Client: A methionine stands out from a helix of my target, Sporulation initiation phosphotransferase F from Oceanobacillus, and I have a nanobody design that covers it.

The target sequence: MTQSILIVDDQIGIRMLLQEVFQTAGYRTSLAKNGKEAVEHLSESPCDLVVLDYHIPVYNGKAVMQKIKQMRVEAKTIIITGLPEVAKQELGENLPEEIISKPFNVAKLCHVVEEILKKNE

The starting nanobody: EVQLVESGGRLVRTGGSLRLSCAASGSLSSSSDVGWFRQAPGKEREVVALILGREGITWHADFVKGRFTISRDNAKNTVYLQMNSLKPEDTAVYYCAADDDDGEFAYWGQGTQVTVSS

Predicted starting complex, target first:
């Protein structure tokens, strides 16, 4: 069964980049350009992983993480942020599987994704 | 408002090289994302390369990796696509595009034709 990744970022260049990279790696992808779209997608369709920019419009990354917990969505999460220590502090006990700093390395991100999704086996 | 104009497309032999230019007029920020796209007859438009202005990340599609290089000259407000080792499969109209404030590729050039003869 093909694993699916929801990519949440308000920057088209990042959404398109990650879509191409993850699809080439064999994942199915969906896109959201803000927190509202992300929550709507998660309420309608399951996914295995959410890759989430922490500072997105409408619902920010903290709000999306809170909604994931409230909805009991089983997806794993990766947060991407320019301020990892601030994000960690704001999230408290509701932490993602990984927090990755901006600017990020695409190859490293792919490696982290692969490791996280191996654990779903 | 931003206007994009592609140039440099022409007929070349297999194995040849071209450099495409995307000149921006108006207030294109150095933080803008810019992409090169192509569309061959009867095919869907596909992304060739991206340059993410805020991150400084460049990315190239696997089918052009090692052969094409995207670059940016902020002083000239111009983005380039260096195309080496051209193949007949690279024949297409090449477009550049830039993002807007809504996070979409909203500014598009009219395209430049690249034709690679066998």
């Amino acid at each position: 069964m093909t694993q699916s990744i929801l990519i949440v970022d308000d920057q088209i260049g990042i959404r398109m980049l990650l879509q191409e990279v993850f699809q080439t790696a064999g994942y199915r992808t969906s896109l959201a350009k803000n927190g509202k779209e992300a929550v709507e997608h998660l309420s309608e369709s399951p996914c295995d992983l959410v890759v989430l920019d922490y500072h997105i419009p409408v619902y920010n990354g903290k709000a999306v993480m809170q909604k994931i917990k409230q909805m009991r969505v089983e997806a794993k999460t990766i947060i991407i942020t320019g301020l990892p220590e601030v994000a960690k502090q704001e999230l408290g006990e509701n932490l993602p599987e990984e927090i990755i700093s901006k600017p990020f390395n695409v190859a490293k991100l792919c490696h982290v994704v692969e490791e996280i999704l191996k654990k779903n086996e | 408002e931003v206007q994009l104009v592609e140039s440099g497309g022409r007929l070349v032999r297999t194995g040849g090289s071209l450099r495409l230019s995307c000149a921006a007029s108006g207030s294109l920020s150095s933080s803008s994302d810019v992409g090169w796209f192509r569309q061959a007859p009867g095919k869907e438009r596909e992304v060739v390369a991206l340059i993410l202005g805020r991150e400084g990340i460049t990315w190239h599609a696997d089918f052009v990796k090692g052969r094409f290089t995207i670059s940016r000259d902020n002083a000239k407000n111009t983005v380039y696509l260096q195309m080496n080792s051209l193949k007949p499969e690279d024949t297409a109209v090449y477009y550049c595009a830039a993002d807007d404030d809504d996070g979409e590729f909203a500014y598009w050039g009219q395209g430049t034709q690249v034709t690679v003869s066998s």

Consultant: That is target Met16, numbering sequentially along each chain. The nanobody's framework lies against it, while its CDR loops reach the surrounding residues. All structures and binding effects here are computed rather than measured.

Client: One nanobody variant changes glycine 53 to serine and arginine 54 to aspartate in CDR2, and aspartate 101 to glutamate in CDR3. Only the arginine has a steady contact, a hydrogen bond to target Gln11. What happens?

Consultant: It ranks far worse than the start, which remains the incumbent, or best design so far. No reliable pose emerges. Charge reversal or lost glycine flexibility could be responsible.

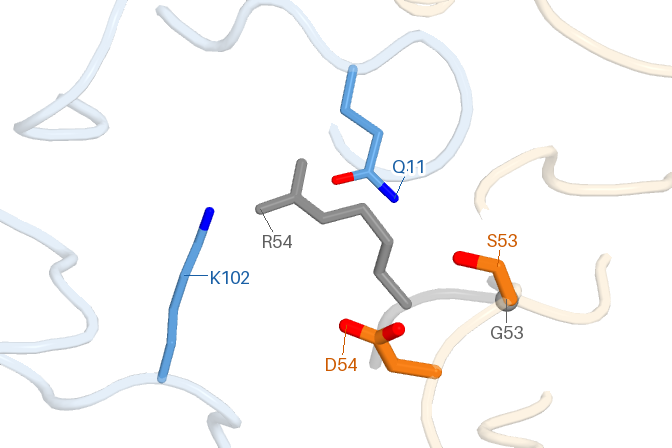
Arginine 54 to aspartate and glycine 53 to serine are overlaid on the earlier pose, old side chains gray and new orange, with target Gln11 and Lys102 blue. Each close-up shows one of several predicted models, with close polar atoms joined by dashes; the text counts only contacts that most of the models share.

Client: What about leucine 52 to isoleucine, where CDR2 rests against target Gly13 and Ile14?

Consultant: This is predicted to boost binding greatly and becomes the incumbent. Isoleucine keeps both contacts and adds target Leu17, while binder Glu55 and Ile57 reach target Lys102 and Pro103, respectively. Branching nearer the backbone probably fits this helix more snugly.

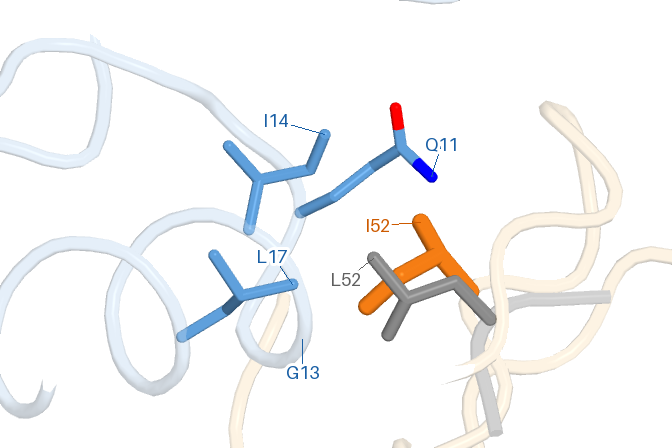
Leucine 52 to isoleucine appears with target Gly13, Ile14 and Leu17.

Client: Next come glycine 53 to proline, glutamate 55 to serine and glycine 103 to serine. The first has no steady partner, the glutamate hydrogen-bonds to target Gln11 and pairs with Lys102, and the CDR3 glycine's backbone bonds to target Arg15.

Consultant: The set is computed to be favorable, and all three carry forward. Binder Ser55 keeps the hydrogen bond without the salt bridge, and Ser103 adds a bond to target Asp10's backbone. Proline may stiffen CDR2, but no single substitution can take the credit.

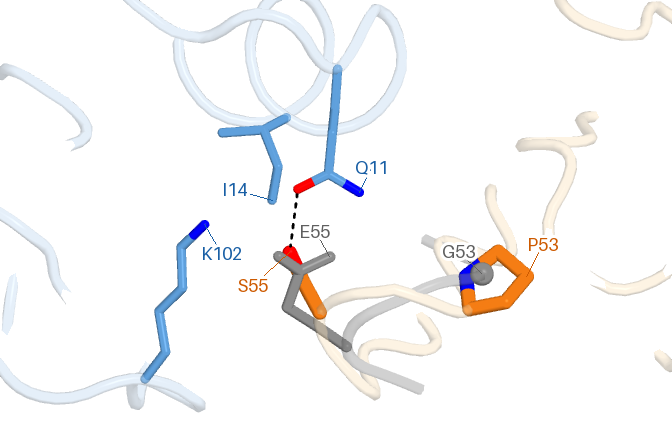
Glutamate 55 to serine and glycine 53 to proline appear with target Gln11, Ile14 and Lys102.

Client: And isoleucine 57 to alanine with aspartate 99 to tyrosine? They touch target Phe104 and Ile12, respectively.

Consultant: The predicted effect is strongly negative, with no dependable placement. Alanine may give up hydrophobic contact in CDR2, or tyrosine may crowd CDR3.

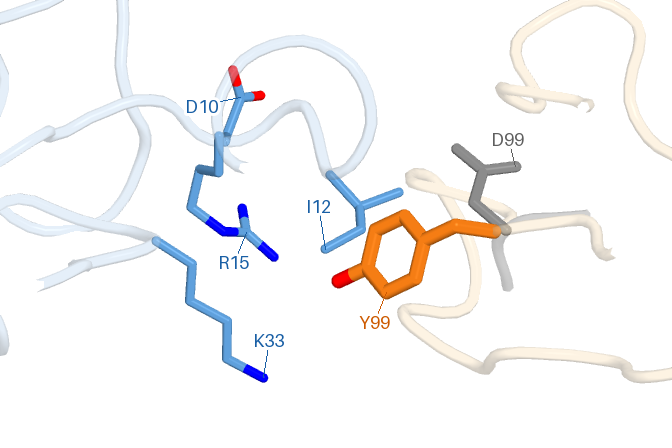
Aspartate 99 to tyrosine is overlaid on the earlier pose with target Asp10, Ile12 and Arg15.

Client: How about phenylalanine 105 to tyrosine? That CDR3 ring lies against target Ile12 and Met16.

Consultant: It is expected to hurt badly, and the pose becomes uncertain. The only addition is a hydroxyl, which this nonpolar patch probably cannot accommodate.

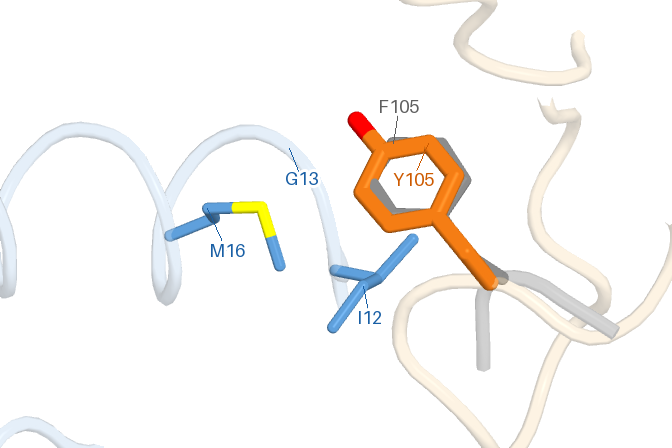
Phenylalanine 105 to tyrosine is overlaid on the earlier pose with target Ile12, Gly13 and Met16.

Client: Binder Ser55 hydrogen-bonds to target Gln11. What does serine 55 to methionine do?

Consultant: It is predicted to diminish binding sharply. Methionine touches target Ile14, Lys102, Pro103 and Phe104 but loses the hydrogen bond. The extra packing apparently cannot replace that polar link.

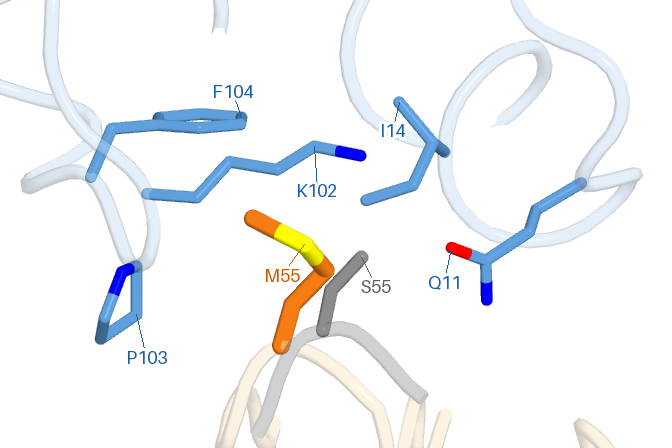
Serine 55 to methionine appears with target Gln11, Ile14, Lys102, Pro103 and Phe104.

Client: Take aspartate 33 to serine, serine 55 to glutamate and tryptophan 59 to tyrosine. The CDR1 aspartate bonds to target Gly13's backbone, the serine to target Gln11, and the CDR2 tryptophan covers target Leu17, Glu20 and Val21.

Consultant: That variant ranks far worse and cannot be placed reliably. Earlier incumbents carry glutamate at 55, so suspicion falls more on the other substitutions.

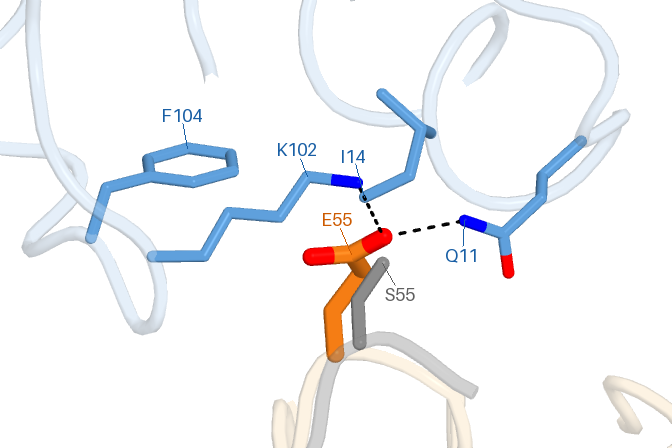
Serine 55 to glutamate appears with target Gln11, Ile14 and Lys102.

Client: What of serine 55 to aspartate with serine 103 to glycine? The former serine bonds to target Gln11, the latter to target Asp10 and Arg15.

Consultant: The predicted effect is about neutral, so the incumbent stays. Aspartate keeps target Gln11, touches Ile14 and forms a salt bridge with Lys102, while glycine loses target Asp10. Gains and losses may cancel, or both may be small.

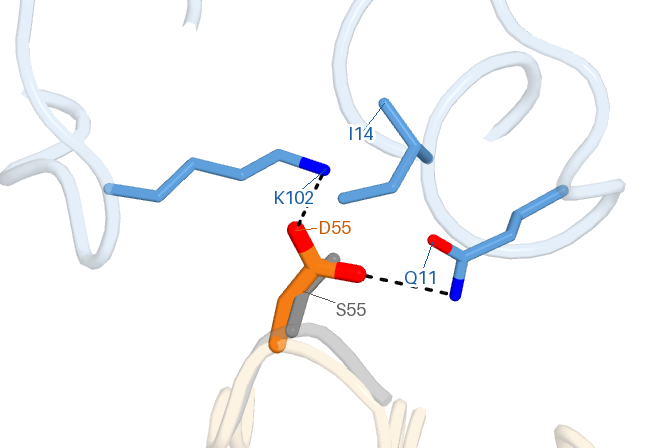
Serine 55 to aspartate appears with target Gln11, Ile14 and Lys102.

Client: Suppose serine 103 to glycine comes instead with serine 31 to arginine and threonine 58 to isoleucine, at CDR1 and CDR2 positions lacking steady contacts?

Consultant: It ranks about level and is not kept. The arginine and isoleucine find no partners, and glycine retains the backbone bond to target Arg15. The bond to target Asp10 therefore looks dispensable.

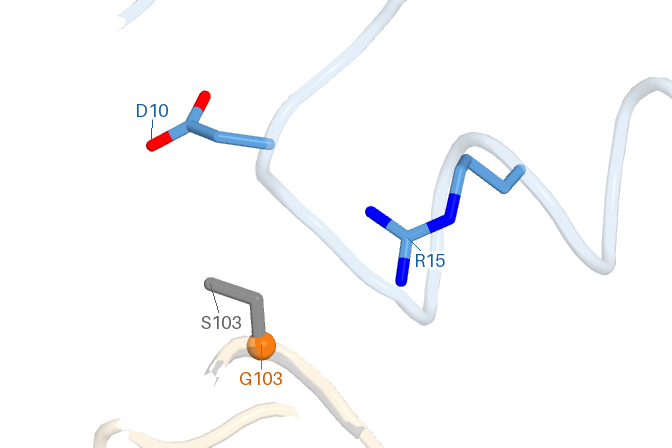
Serine 103 to glycine appears with target Asp10 and Arg15.

Client: Now consider isoleucine 52 to valine, glutamate 104 to aspartate and phenylalanine 105 to tyrosine. On the target, the isoleucine touches Gly13 and Ile14, the glutamate forms salt bridges with Arg15 and Lys33, and the ring meets Ile12 and Met16.

Consultant: This is computed to be highly unfavorable, with no trustworthy pose. The tyrosine could explain it alone, so the cost of shortening the other side chains is unknown.

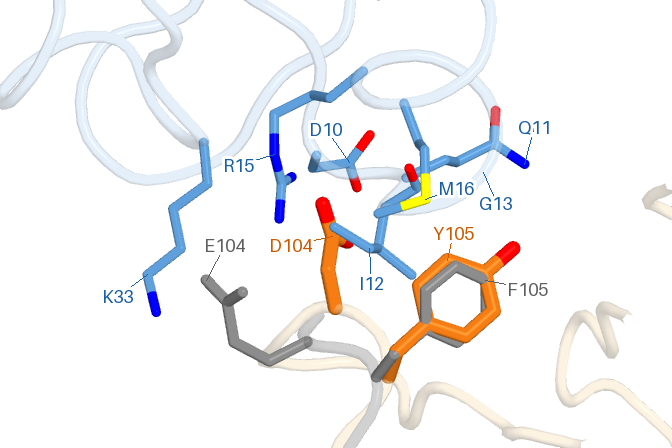
Glutamate 104 to aspartate and phenylalanine 105 to tyrosine are overlaid on the earlier pose with target Ile12, Arg15, Met16 and Lys33.

Client: And phenylalanine 105 to proline, at that same contact with target Ile12 and Met16?

Consultant: Predicted binding diminishes greatly, and the placement is unresolved. Proline removes the broad aromatic surface and probably distorts CDR3 as well.

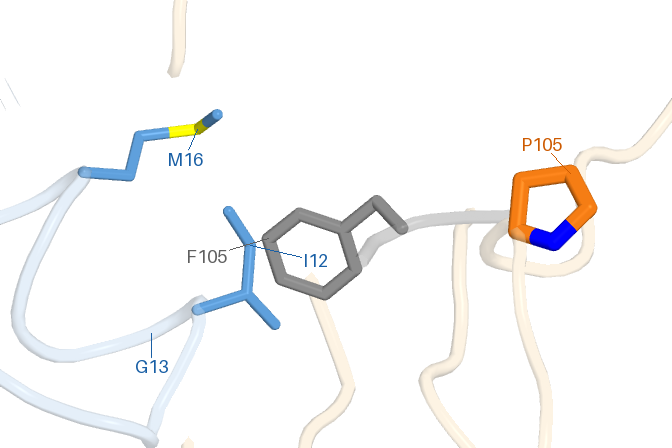
Phenylalanine 105 to proline is overlaid on the earlier pose with target Ile12, Gly13 and Met16.

Client: What about serine 55 to isoleucine, where the serine bonds to target Gln11?

Consultant: It ranks far worse, without a convincing pose. Like methionine, isoleucine is bulkier and nonpolar, which suggests this position needs a hydrogen-bonding side chain.

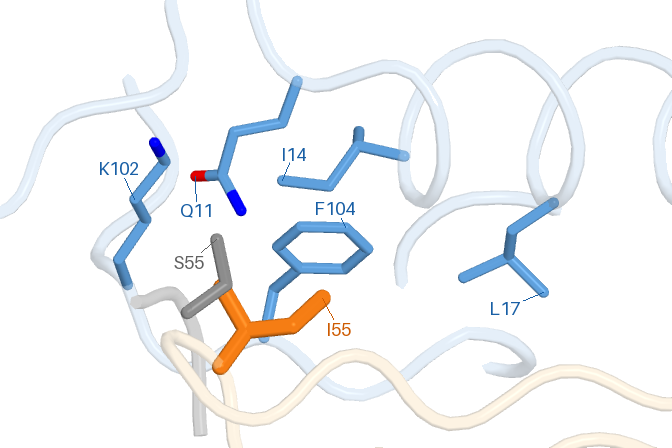
Serine 55 to isoleucine appears with target Gln11, Ile14 and Lys102.

Client: How does aspartate 33 to serine fare alone? The aspartate sits against target Gly13 and bonds to its backbone.

Consultant: It is expected to hurt severely, leaving no reliable complex. Backbone NH groups near the start of a helix suit a carboxylate, and serine is probably too short, besides being uncharged.

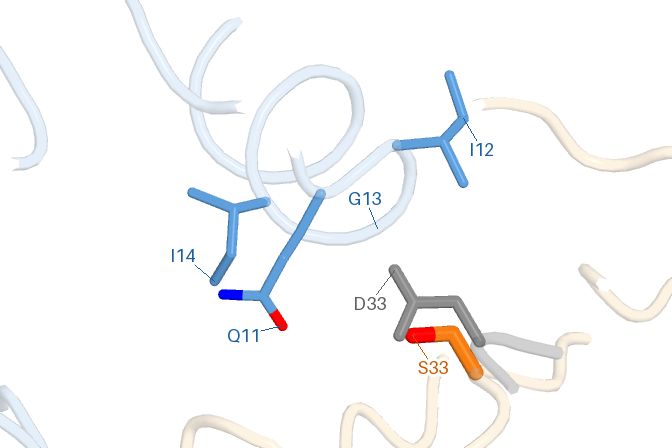
Aspartate 33 to serine appears with target Gln11, Ile12, Gly13 and Ile14.

Client: In CDR3, what about aspartate 99 to glutamate with alanine 106 to glycine? The aspartate touches target Ile12, and the alanine has no steady contact.

Consultant: The predicted effect is positive, making this the incumbent. Glutamate still touches target Ile12 and glycine gains no partner, so the contacts do not explain the improvement or show which substitution matters.

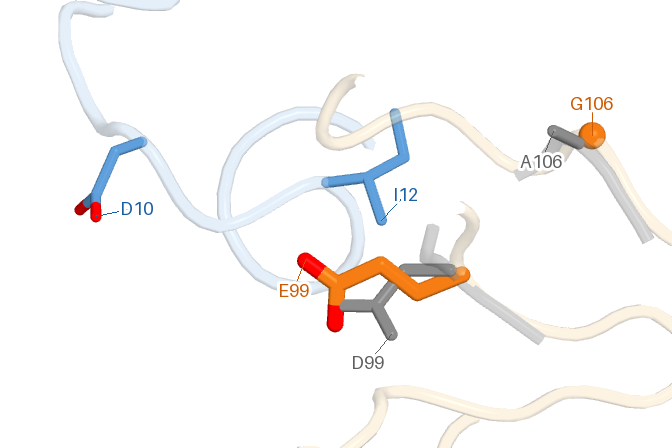
Aspartate 99 to glutamate and alanine 106 to glycine appear with target Asp10 and Ile12.

Client: And aspartate 33 to valine? The aspartate now touches target Ile12 as well as bonding to target Gly13.

Consultant: That is computed to be very unfavorable, and no dependable pose results. Valine's side chain cannot accept a hydrogen bond, which again points to a need for the carboxylate.

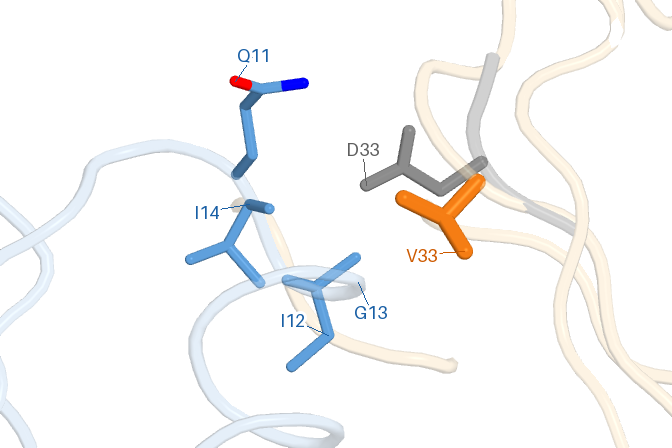
Aspartate 33 to valine is overlaid on the earlier pose with target Ile12 and Gly13.

Client: The binder's framework Leu50 rests on target Met16 and Leu17. What does leucine 50 to glutamine do?

Consultant: It is predicted to diminish binding greatly. Glutamine bonds to target Gly13's backbone but gives up both hydrophobic contacts, and binder Val47 loses target Met16. The new bond seems poor compensation for uncovering a greasy surface.

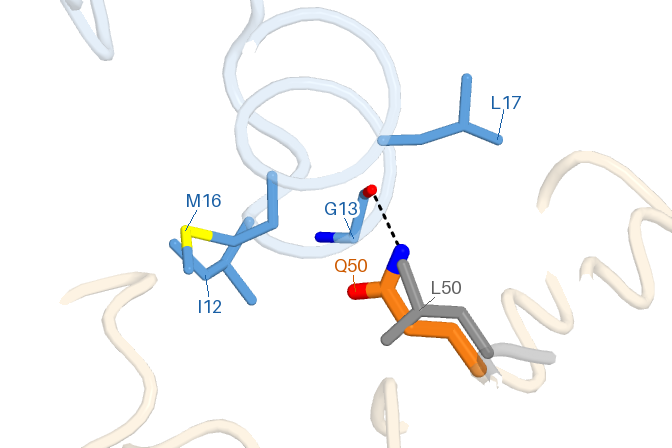
Leucine 50 to glutamine appears with target Gly13, Met16 and Leu17.

Client: What about aspartate 102 to asparagine, where the CDR3 backbone bonds to target Lys33?

Consultant: It is expected to make little difference, and the incumbent stays. The bond persists, presumably because it does not depend on the side chain's charge.

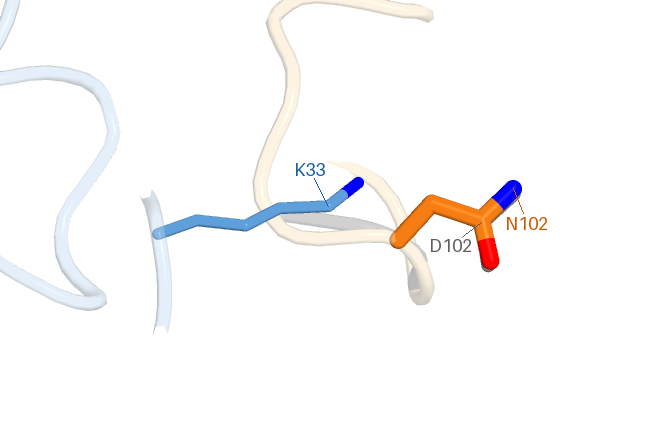
Aspartate 102 to asparagine appears with target Lys33.

Client: And arginine 54 to alanine with serine 55 to aspartate? The arginine leans on target Gln11, and the serine bonds to it.

Consultant: The variant ranks worse. Alanine only grazes target Gln11, while aspartate keeps the bond and adds target Ile14 and a salt bridge to Lys102. Since that aspartate also occurs in a neutral variant, losing arginine is the likelier cause.

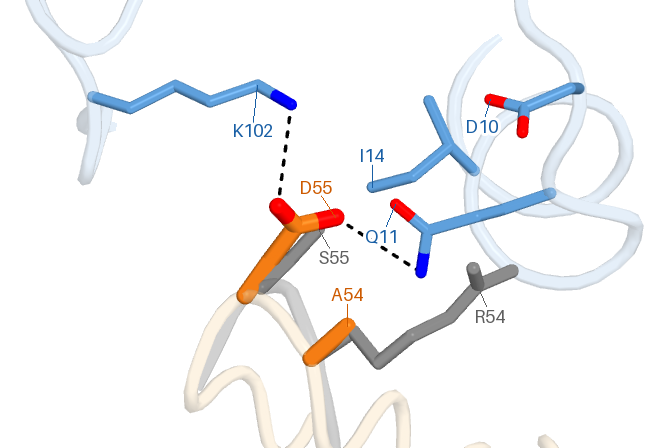
Serine 55 to aspartate and arginine 54 to alanine appear with target Gln11, Ile14 and Lys102.

Client: Which design is best overall?

Consultant: The one carrying Ile52, Pro53, Ser55, Glu99, Ser103 and Gly106. It ranks far better than the start, and its interface is predicted with confidence.

Its sequence: EVQLVESGGRLVRTGGSLRLSCAASGSLSSSSDVGWFRQAPGKEREVVALIIPRSGITWHADFVKGRFTISRDNAKNTVYLQMNSLKPEDTAVYYCAAEDDDSEFGYWGQGTQVTVSS

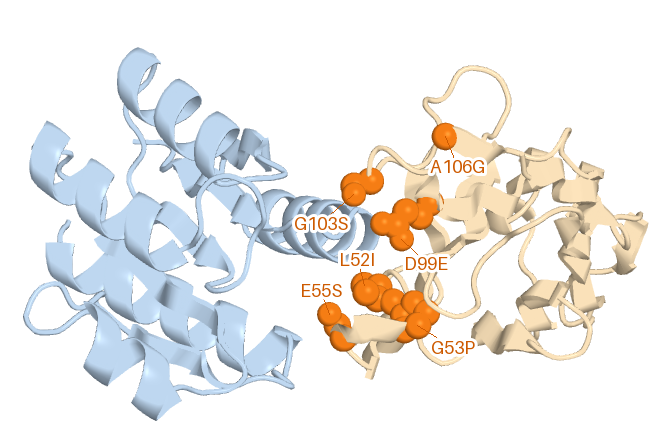
The final complex shows the target in pale blue and the binder in pale orange, with side chains that differ from the start as orange spheres.

Client: So what does this target want from a binder?

Consultant: The predictions favor close nonpolar cover for target Ile12, Gly13, Ile14, Met16 and Leu17. On the binder, that means leucine at 50, isoleucine at 52 and phenylalanine at 105. Binder Phe37, Val47 and Trp59 complete the cover, though no variant isolates their roles.

Around that patch, they favor polar anchors: binder Asp33 on target Gly13's backbone, a small hydrogen-bonding residue at 55 for target Gln11, and probably arginine at 54. Binder Glu104 pairs with target Arg15 and Lys33, while the side chains at binder positions 102 and 103 look more forgiving.

They argue against making 50 polar, altering the ring at 105, removing the carboxylate at 33 or making 55 hydrophobic, even when the substitution brings new contacts.